# Reading a Nanobody Interface on Ata19

## The surface under the binder

The target is Ata19, a protein from Actinomycetes, and the chain shown may be only one of its domains. The binder is a nanobody that covers a greasy patch on the target's helices, fringed by charged residues and flanked by loops. Structures and binding effects alike are computed; however plausible, they are predictions, not measurements.

Target, Ata19: MTATDDTRRDHVIELVKKALADRPHIADPDSLTADTPLGAAGVDSLDLIVIFSYFEKHWAIPFDDDVLDPGLFDTFGSLAATLLAQADAHGRELV

Starting nanobody: QVQLQESGGGLVQAGGSLRLSCAASGRISSDMVLAWFRQTPGKEREFVAAIDLRDGGTLYADSVKGRLTISRGNAKNTVSLQMNVLKPDDTAVYYCAALQLPGGELDVYWGQGTQVTVSS

Here is the predicted structure of the unmutated complex.
């Protein structure tokens, strides 16, 4: 069976945690969930560039207008949904 | 709105240096990051370097580490990109960008771009 959107989104959240693994000011990545607000974890604009650069490097998700011309990034869940939508739009499989 | 003005582009021989500048004005939030991106014809825009104006934290693309340096400029809300040991592959339009994340909403502003051409 195909994965649900929640399952795919949760996988992308784990990839975001990997992207942030070396950022020392981010709250314990193991405690972060889809409902965690980005601000509560200490995520800022530079951290977003770190995340987007990680996805560009590993899955060729470009820094295009859809990534950098925002929807609202309230939580790790909403950020992950945006990344998943960009992967789908560009035919990338986030493994 | 944030207005961005780039300067310092031009033609330079391989091995040479250029310094790009970008000045931000308008509605500046305290969490603003200034960044450089570059684009060659037919390719996607590529991240080059970023600096967080609050604490001076920097980030570089692997392809430019050690040759390009981002730093605060002399004027408020200004950044410079010092470009050393330039290669023909560095030829691109260089864009300054401002990124702000007030209240969880990403605001991105772009400059008009400045051409850098590195001849062999």
């Amino acid at each position: 069976m195909t994965a649900t959107d929640d399952t795919r989104r949760d996988h992308v959240i784990e990839l975001v945690k990997k992207a942030l693994a070396d950022r020392p000011h981010i709250a314990d990545p193991d405690s972060l969930t889809a409902d965690t607000p980005l601000g509560a974890a200490g995520v800022d604009s530079l951290d977003l560039i770190v995340i987007f650069s990680y996805f560009e490097k590993h899955w060729a998700i470009p820094f295009d207008d859809d990534v950098l011309d925002p929807g609202l990034f309230d939580t790790f869940g909403s950020l992950a949904a945006t990344l998943l939508a960009q992967a789908d739009a560009h035919g990338r499989e986030l493994v | 709105q944030v207005q961005l003005q780039e300067s310092g582009g031009g033609l330079v021989q391989a091995g040479g240096s250029l310094r790009l500048s970008c000045a931000a004005s308008g509605r500046i939030s305290s969490d603003m990051v200034l960044a450089w991106f570059r684009q060659t014809p037919g390719k996607e825009r590529e991240f080059v370097a970023a600096i967080d104006l609050r604490d001076g934290g920097t980030l570089y693309a692997d392809s430019v580490k050690g040759r390009l340096t981002i730093s605060r400029g002399n004027a408020k809300n200004t950044v410079s990109l010092q470009m050393n040991v330039l290669k023909p592959d560095d030829t691109a339009v260089y864009y300054c960008a401002a990124l702000q994340l007030p209240g969880g909403e990403l605001d991105v502003y772009w400059g008009q771009g400045t051409q850098v051409t590195v001849s062999s």

Numbering runs sequentially along each chain, so it doesn't follow an antibody scheme. On the target, Leu46, Leu48, Ile49, Val50, Phe63, Leu68 and Phe73 supply most of the greasy surface. Asp44 and Asp65 bring negative charge, Lys57 positive charge, and Ser45 a polar spot for hydrogen bonds. In the starting model, the binder's framework residues Arg45 and Asp62 form salt bridges with Asp65 and Lys57, while Arg54 in CDR2 pairs with Asp44. CDR1 and CDR3 lie over Ser45 and its greasy neighbors. Each round below introduces one or two mutations into the running best, which at first is this starting design.

## CDR1 and the middle of CDR3, around Ser45

**Round 1** pairs a mutation in CDR1 with one in CDR3. Our model estimates that D31R + L101G sharply diminishes binding, so the running best stays as it is. Before the change, the binder's Asp31 makes only slight contact with the target's Ser45. Leu101 does more: it packs against Asp44 and Leu48, and its backbone hydrogen-bonds to Ser45. The model finds no reliable placement for either new residue. Glycine has no side chain to pack with, which probably contributes, but the pair doesn't show how much Arg31 matters.

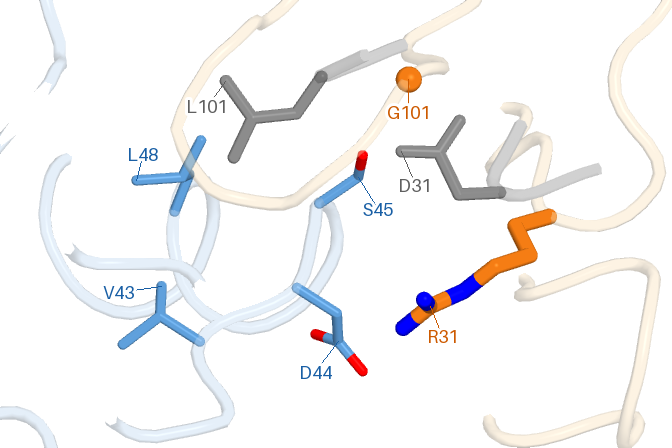
Close-up of D31R + L101G near target residues Val43, Asp44, Ser45 and Leu48, with the old side chains in gray, the new ones in orange and the target's residues in blue. In every panel, a dashed line is a polar contact in that particular model; the description keeps to bonds found in a majority of the models.

**Round 2** turns to a CDR1 neighbor. Due to V33A, the interaction is predicted to be undermined, and the mutation isn't kept. The binder's Val33 packs against Ser45 and Leu46 on the target; where Ala33 settles isn't modelled with confidence. Alanine is smaller than valine, so a likely reason is that it covers less of the greasy surface.

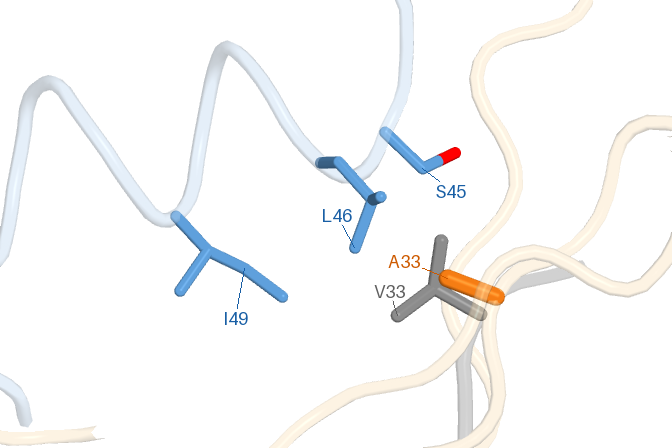
Close-up of V33A near target residues Ser45, Leu46 and Ile49.

**Round 3** again joins CDR1 to CDR3. Let's talk about V33S + L101R. It is predicted to hurt binding to the target badly, and the running best is unchanged. The starting contacts are those just described: Val33 on Ser45 and Leu46, Leu101 on Asp44 and Leu48. Neither replacement has a dependable modelled position. Arginine might be expected to suit the negative Asp44, yet the pair still fares poorly. Perhaps polar and charged groups can't replace the greasy packing here, though the two mutations can't be judged separately.

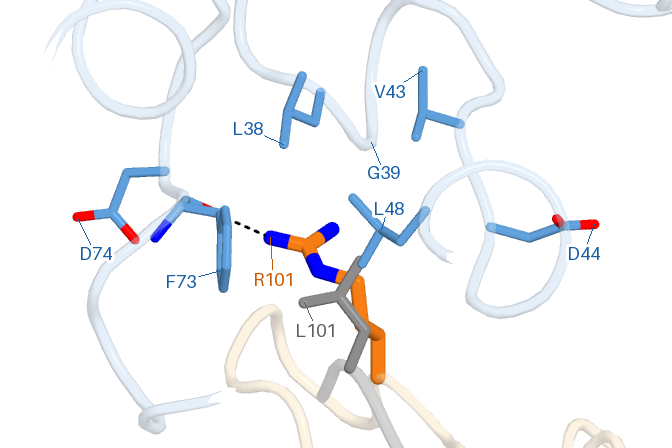
Close-up of L101R near target residues Leu38, Gly39, Val43, Asp44, Leu48, Phe73 and Asp74.

## The later part of CDR3, over Leu68 and Phe73

**Round 4** moves along the loop. The predicted grip of the E105V + V108Y variant on the target loosens greatly, and neither mutation is carried forward. In the running best, Glu105 has no lasting contact with the target, while Val108 packs against Leu68. The new side chains can't be placed reliably. Tyrosine is much larger than valine and carries a polar hydroxyl, so it may fit poorly over Leu68, but this pair alone can't settle the matter.

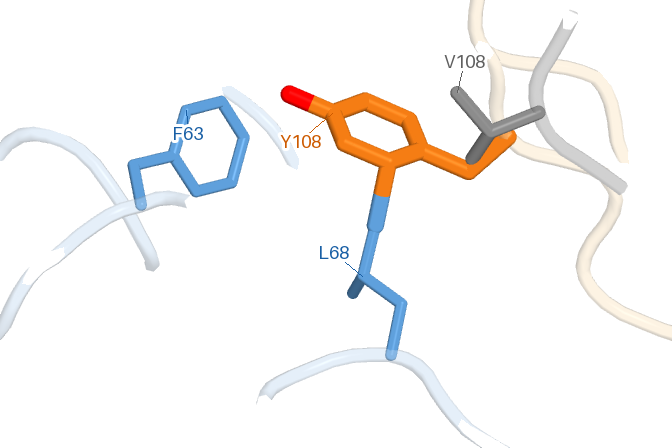
Close-up of V108Y near target residues Phe63 and Leu68.

**Round 5** stays in the same stretch. When G104F + L106R is introduced into the running best, predicted binding to the target declines steeply, and the design reverts. Gly104 only grazes Phe73 and Asp74, whereas Leu106 packs against Leu68 and Phe73. The model has no trustworthy pose for the replacements. Putting arginine's positive charge where leucine meets two greasy residues is a plausible cause, with the share due to Phe104 unknown.

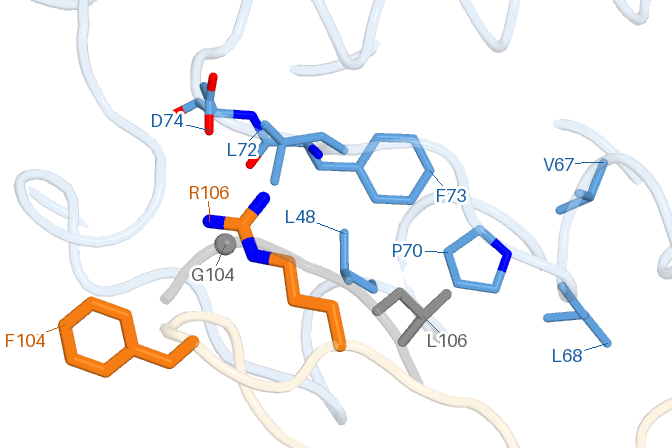
Close-up of G104F + L106R, laid onto the earlier design's pose, near target residues Leu48, Val67, Leu68, Pro70, Leu72, Phe73 and Asp74.

## Aromatic side chains at the center of CDR3

**Round 6** tests a single mutation at a position already met. Our model estimates that L101F does not change binding appreciably, so Leu101 remains. Phe101 keeps the contacts with Asp44 and Leu48 and the backbone hydrogen bond to Ser45, and it adds packing on Leu38 and Phe73. More contacts, then, but no predicted gain. The contact list doesn't explain why.

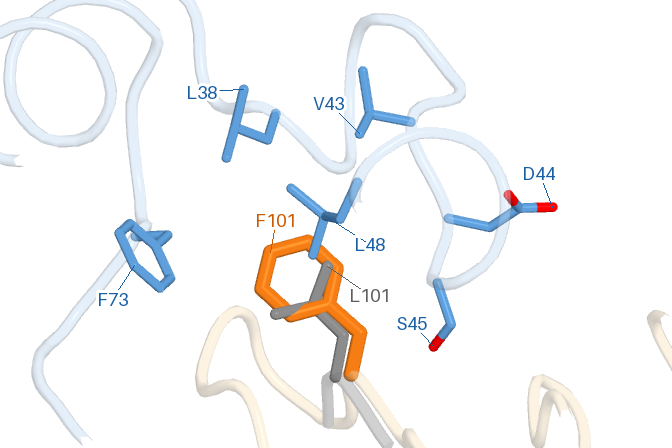
Close-up of L101F near target residues Leu38, Val43, Asp44, Ser45, Leu48 and Phe73.

**Round 7** changes two other CDR3 residues. Due to L99F + D107T, the interaction is predicted to be reinforced, and both mutations enter the running best. Leu99 packs against Ile49 and its backbone hydrogen-bonds to Ser45. Phe99 still packs against Ile49 and also reaches Leu68, although the bond to Ser45 no longer appears. Residue 107 makes no lasting contact before or after. Elsewhere, the side chain of the binder's Arg45 gains a hydrogen bond to the backbone of Phe63. The broader greasy contact of Phe99 probably helps, but Thr107 hasn't been tested apart from it.

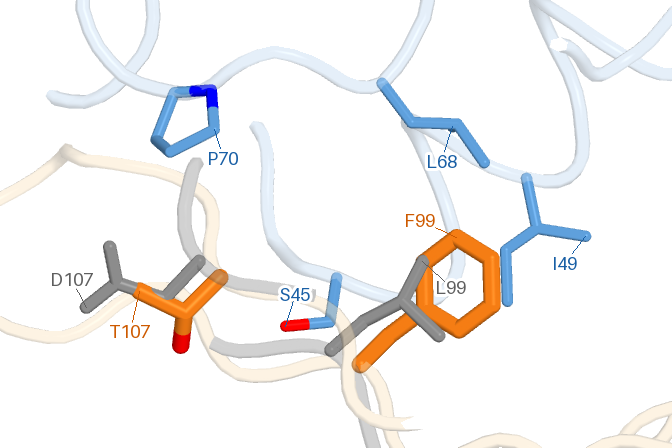
Close-up of L99F + D107T near target residues Ser45, Ile49, Leu68 and Pro70.

## CDR2, CDR1 and position 106

**Round 8** combines CDR2 with CDR3. Let's talk about G57V + L106M. It isn't predicted to change binding to the target noticeably, and the running best stands. Gly57 lightly touches Leu46, and Val57 packs against it properly. Met106 retains Leu106's contacts with Leu48, Leu68 and Phe73 and adds Phe52. The binder's Asp31 also gains a hydrogen bond to Ser45, while its Glu44 now sits near the like-charged Asp64. That unfavorable pairing may offset some of the gains.

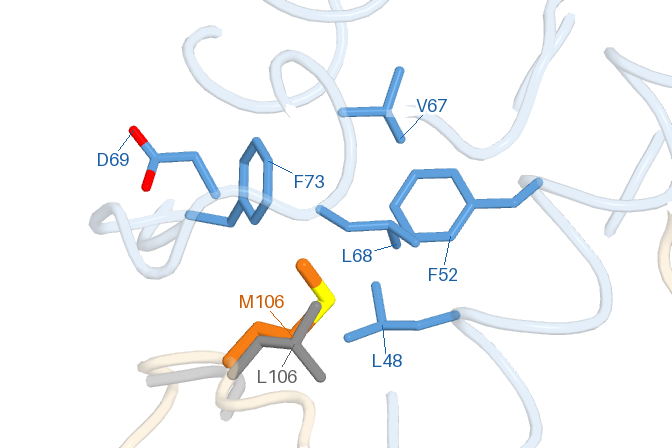
Close-up of L106M near target residues Leu48, Phe52, Val67, Leu68, Asp69 and Phe73.

**Round 9** returns to CDR1. The predicted grip of the D31G variant on the target loosens, and Asp31 is retained. In the running best, the backbone of Asp31 hydrogen-bonds to Ser45; Gly31 merely brushes that residue. Leu59 gains packing on Leu46, but Phe47 loses its packing on Ser53 and its backbone hydrogen bond to Glu56, and Ala50 loses Ile49. The missing bond to Ser45 is a reasonable explanation, at least in part.

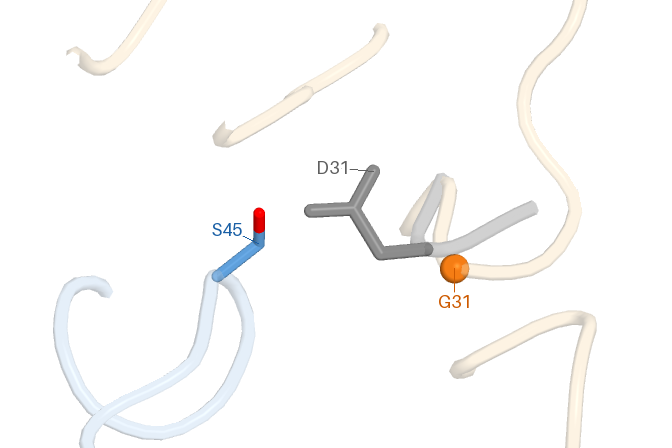
Close-up of D31G near target residue Ser45.

**Round 10** pairs CDR2 with CDR3. When L59I + L106Y is introduced into the running best, predicted binding to the target declines sharply, and both mutations are dropped. Ile59 packs against Ile49 and Val50 just as Leu59 does. Tyr106 holds on to Leu48 and Phe73 but loses Leu68. The hydrogen bonds from Arg45 to the Phe63 backbone and from the Phe47 backbone to Glu56 also vanish, and Glu44 again comes near Asp64. Tyrosine's bulk and hydroxyl may suit this greasy site less well than leucine, though Ile59 can't be cleared of blame.

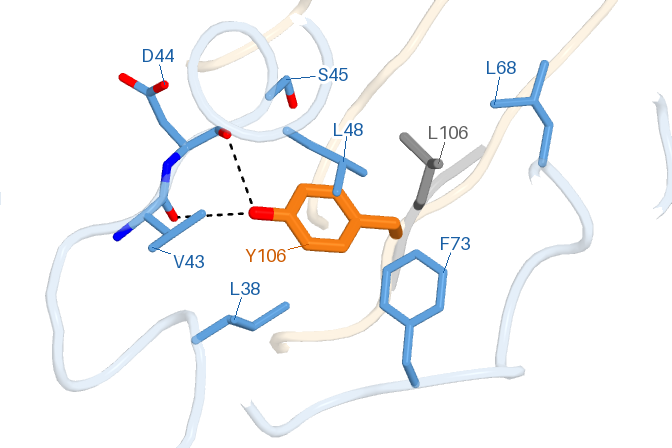
Close-up of L106Y near target residues Leu38, Val43, Asp44, Ser45, Leu48, Leu68 and Phe73.

**Round 11** tries another residue at the CDR1 position. Our model estimates that D31P diminishes binding, and the mutation is set aside. Pro31 lacks the backbone hydrogen bond that Asp31 makes to Ser45 and only skims the residue. Arg45 loses its bond to the Phe63 backbone, and Phe47 loses both Ser53 and Glu56. As with Gly31, losing the Ser45 bond probably matters.

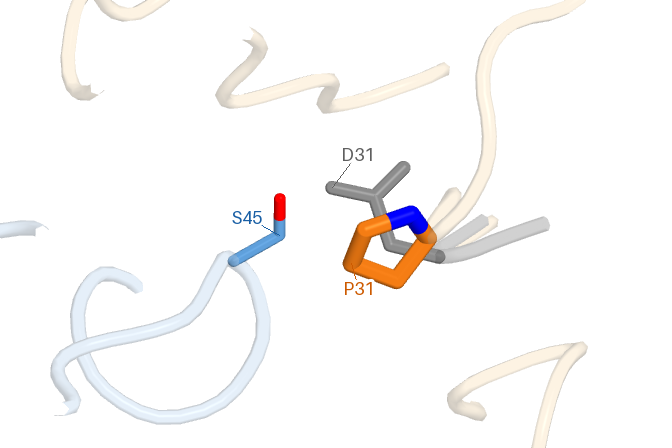
Close-up of D31P near target residue Ser45.

## Position 101 beside Asp44

**Round 12** brings back a familiar mutation, now alongside Phe99 and Thr107. Due to L101F, the interaction is predicted to be strongly reinforced, and Phe101 joins the running best. It packs against Leu38, Val43, Asp44, Ser45 and Leu48, where Leu101 reaches only Asp44 and Leu48, and the backbone bond to Ser45 persists. Asp31 gains a hydrogen bond to Ser45, Phe99 packs on Phe63, and Leu106 reaches Phe52. The large aromatic ring likely covers more greasy surface. Since the same mutation brings no gain in round 6, its value seems to depend on the surrounding loop.

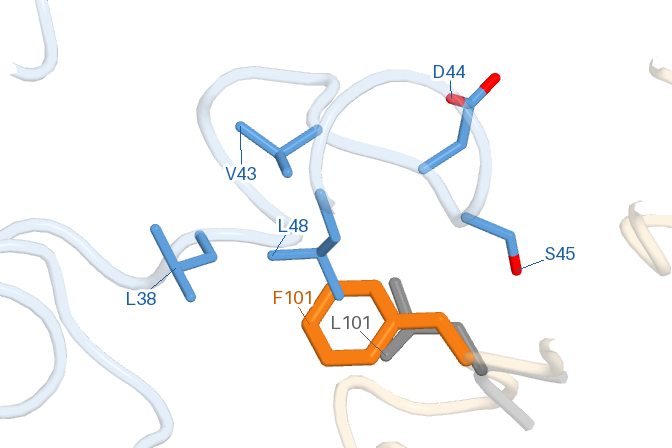
Close-up of L101F near target residues Leu38, Val43, Asp44, Ser45 and Leu48.

## CDR1 and CDR2 around Leu46

**Round 13** places a mutation in each of these loops. Let's talk about V33A + G57E. It is predicted to help binding to the target, and both mutations are kept. Ala33 still packs against Ser45 and Leu46 but gives up Val33's contact with Ile49. Glu57 turns Gly57's light touch on Leu46 into packing and forms a salt bridge with Arg23. Asp52 also packs on Leu46, while Asp31's side-chain bond to Ser45 and Leu106's contact with Phe52 disappear. Because V33A alone is predicted to weaken the starting design, the new charge pairing is the likelier source of the gain, but G57E isn't tested by itself.

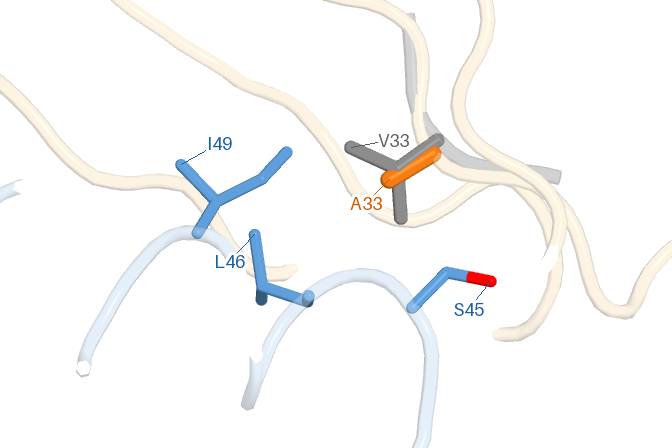
Close-up of V33A near target residues Ser45, Leu46 and Ile49.

## The edge of CDR3, near Pro70 and Leu72

**Round 14** isolates a mutation seen earlier in a pair. The predicted grip of the E105V variant on the target neither tightens nor loosens to any clear degree, so Glu105 stays. Glu105 lightly touches Pro70 and Gly71; Val105 packs against Leu72 instead. Phe101 gains Phe73 and loses Val43, so these small exchanges may simply balance. The result also casts more suspicion on V108Y for the large loss in round 4, though the background has since changed.

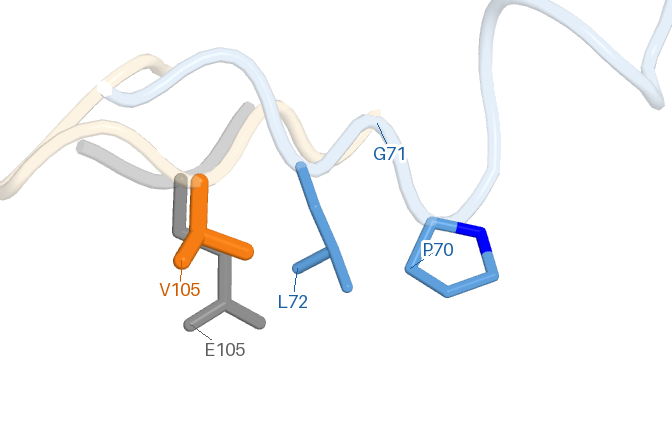
Close-up of E105V near target residues Pro70, Gly71 and Leu72.

**Round 15** adds a neighbor. When Q100L + E105V is introduced into the running best, predicted binding to the target holds roughly steady, and neither mutation is adopted. Residue 100 just grazes Ser45 as either glutamine or leucine. Val105 again packs on Leu72, and Phe101 again trades Val43 for Phe73, while Phe99 loses Leu68. With so little contact at position 100, a greasier side chain probably has little to act on.

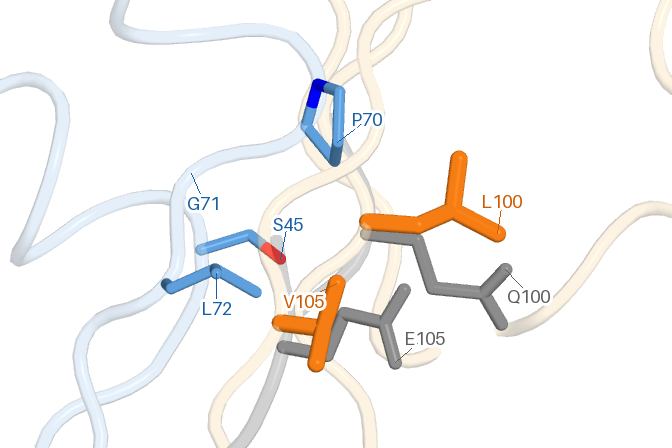
Close-up of Q100L + E105V near target residues Ser45, Pro70, Gly71 and Leu72.

**Round 16** shortens a CDR3 side chain. Our model estimates that L106A diminishes binding, and Leu106 is restored. Leucine packs against Leu48, Leu68 and Phe73, whereas alanine touches only Pro70. Arg45 loses its hydrogen bond to the Phe63 backbone, and Asp62 loses its packing on Lys57. Alanine is probably too small to fill leucine's place.

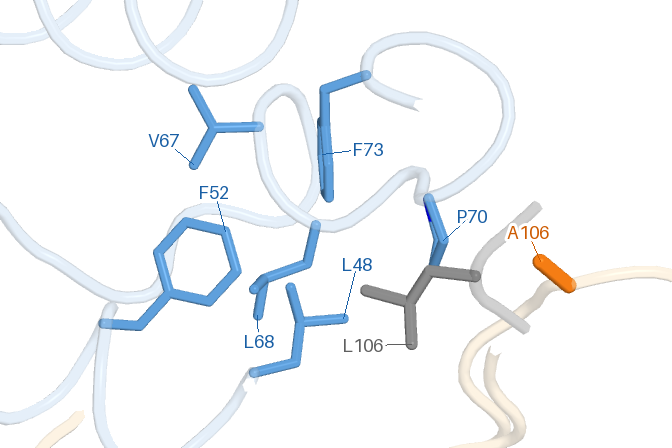
Close-up of L106A near target residues Leu48, Phe52, Val67, Leu68, Pro70 and Phe73.

The overall best is therefore the design from round 13, carrying V33A, G57E, L99F, L101F and D107T. Its predicted binding is far better than the starting design's.

Final nanobody: QVQLQESGGGLVQAGGSLRLSCAASGRISSDMALAWFRQTPGKEREFVAAIDLRDGETLYADSVKGRLTISRGNAKNTVSLQMNVLKPDDTAVYYCAAFQFPGGELTVYWGQGTQVTVSS

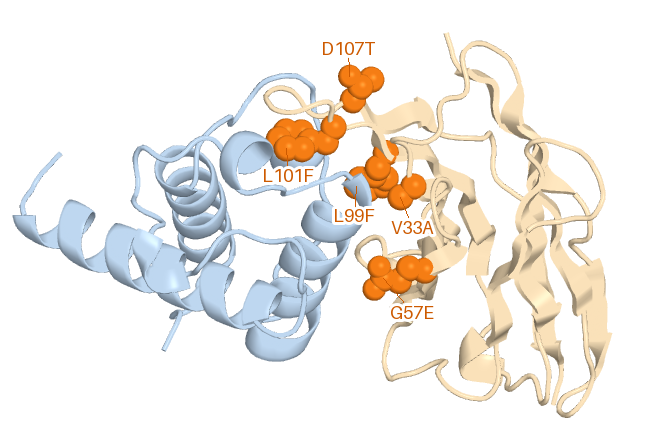
The whole final complex, with the target in pale blue, the binder in pale orange, and the side chains that differ from the start as orange spheres.

## What this target wants from a binder

The predictions favor a greasy CDR3 center framed by well-matched charges. Position 101 does best with phenylalanine over Leu38, Val43 and Leu48, but only once Phe99 and Thr107 are present. Phenylalanine at 99 looks favorable over Ile49, Phe63 and Leu68, although its benefit was never separated from that of Thr107. Position 106 wants a mid-sized greasy side chain: leucine serves well, methionine appears tolerable in a pair, and alanine is too small. Arginine and tyrosine there both belong to pairs with large predicted losses, so they are best avoided, with some doubt about their individual effects.

In CDR1, aspartate at 31 is worth keeping, since both glycine and proline weaken the predicted binding and lose the backbone bond to Ser45. At 33, valine is the better choice in the starting design, yet alanine is acceptable alongside Glu57. In CDR2, a negative side chain at 57 can meet Arg23, whereas valine, tested with L106M, brings no gain.

Around the rim, Arg45, Arg54 and Asp62 already pair with Asp65, Asp44 and Lys57. They were never mutated, so keeping them is a sensible precaution rather than a tested rule. Changes at 100 and 105 promise little. The main things to avoid are a lost side chain or a misplaced charge in the greasy center, and bulk over Leu68 without a clear fit.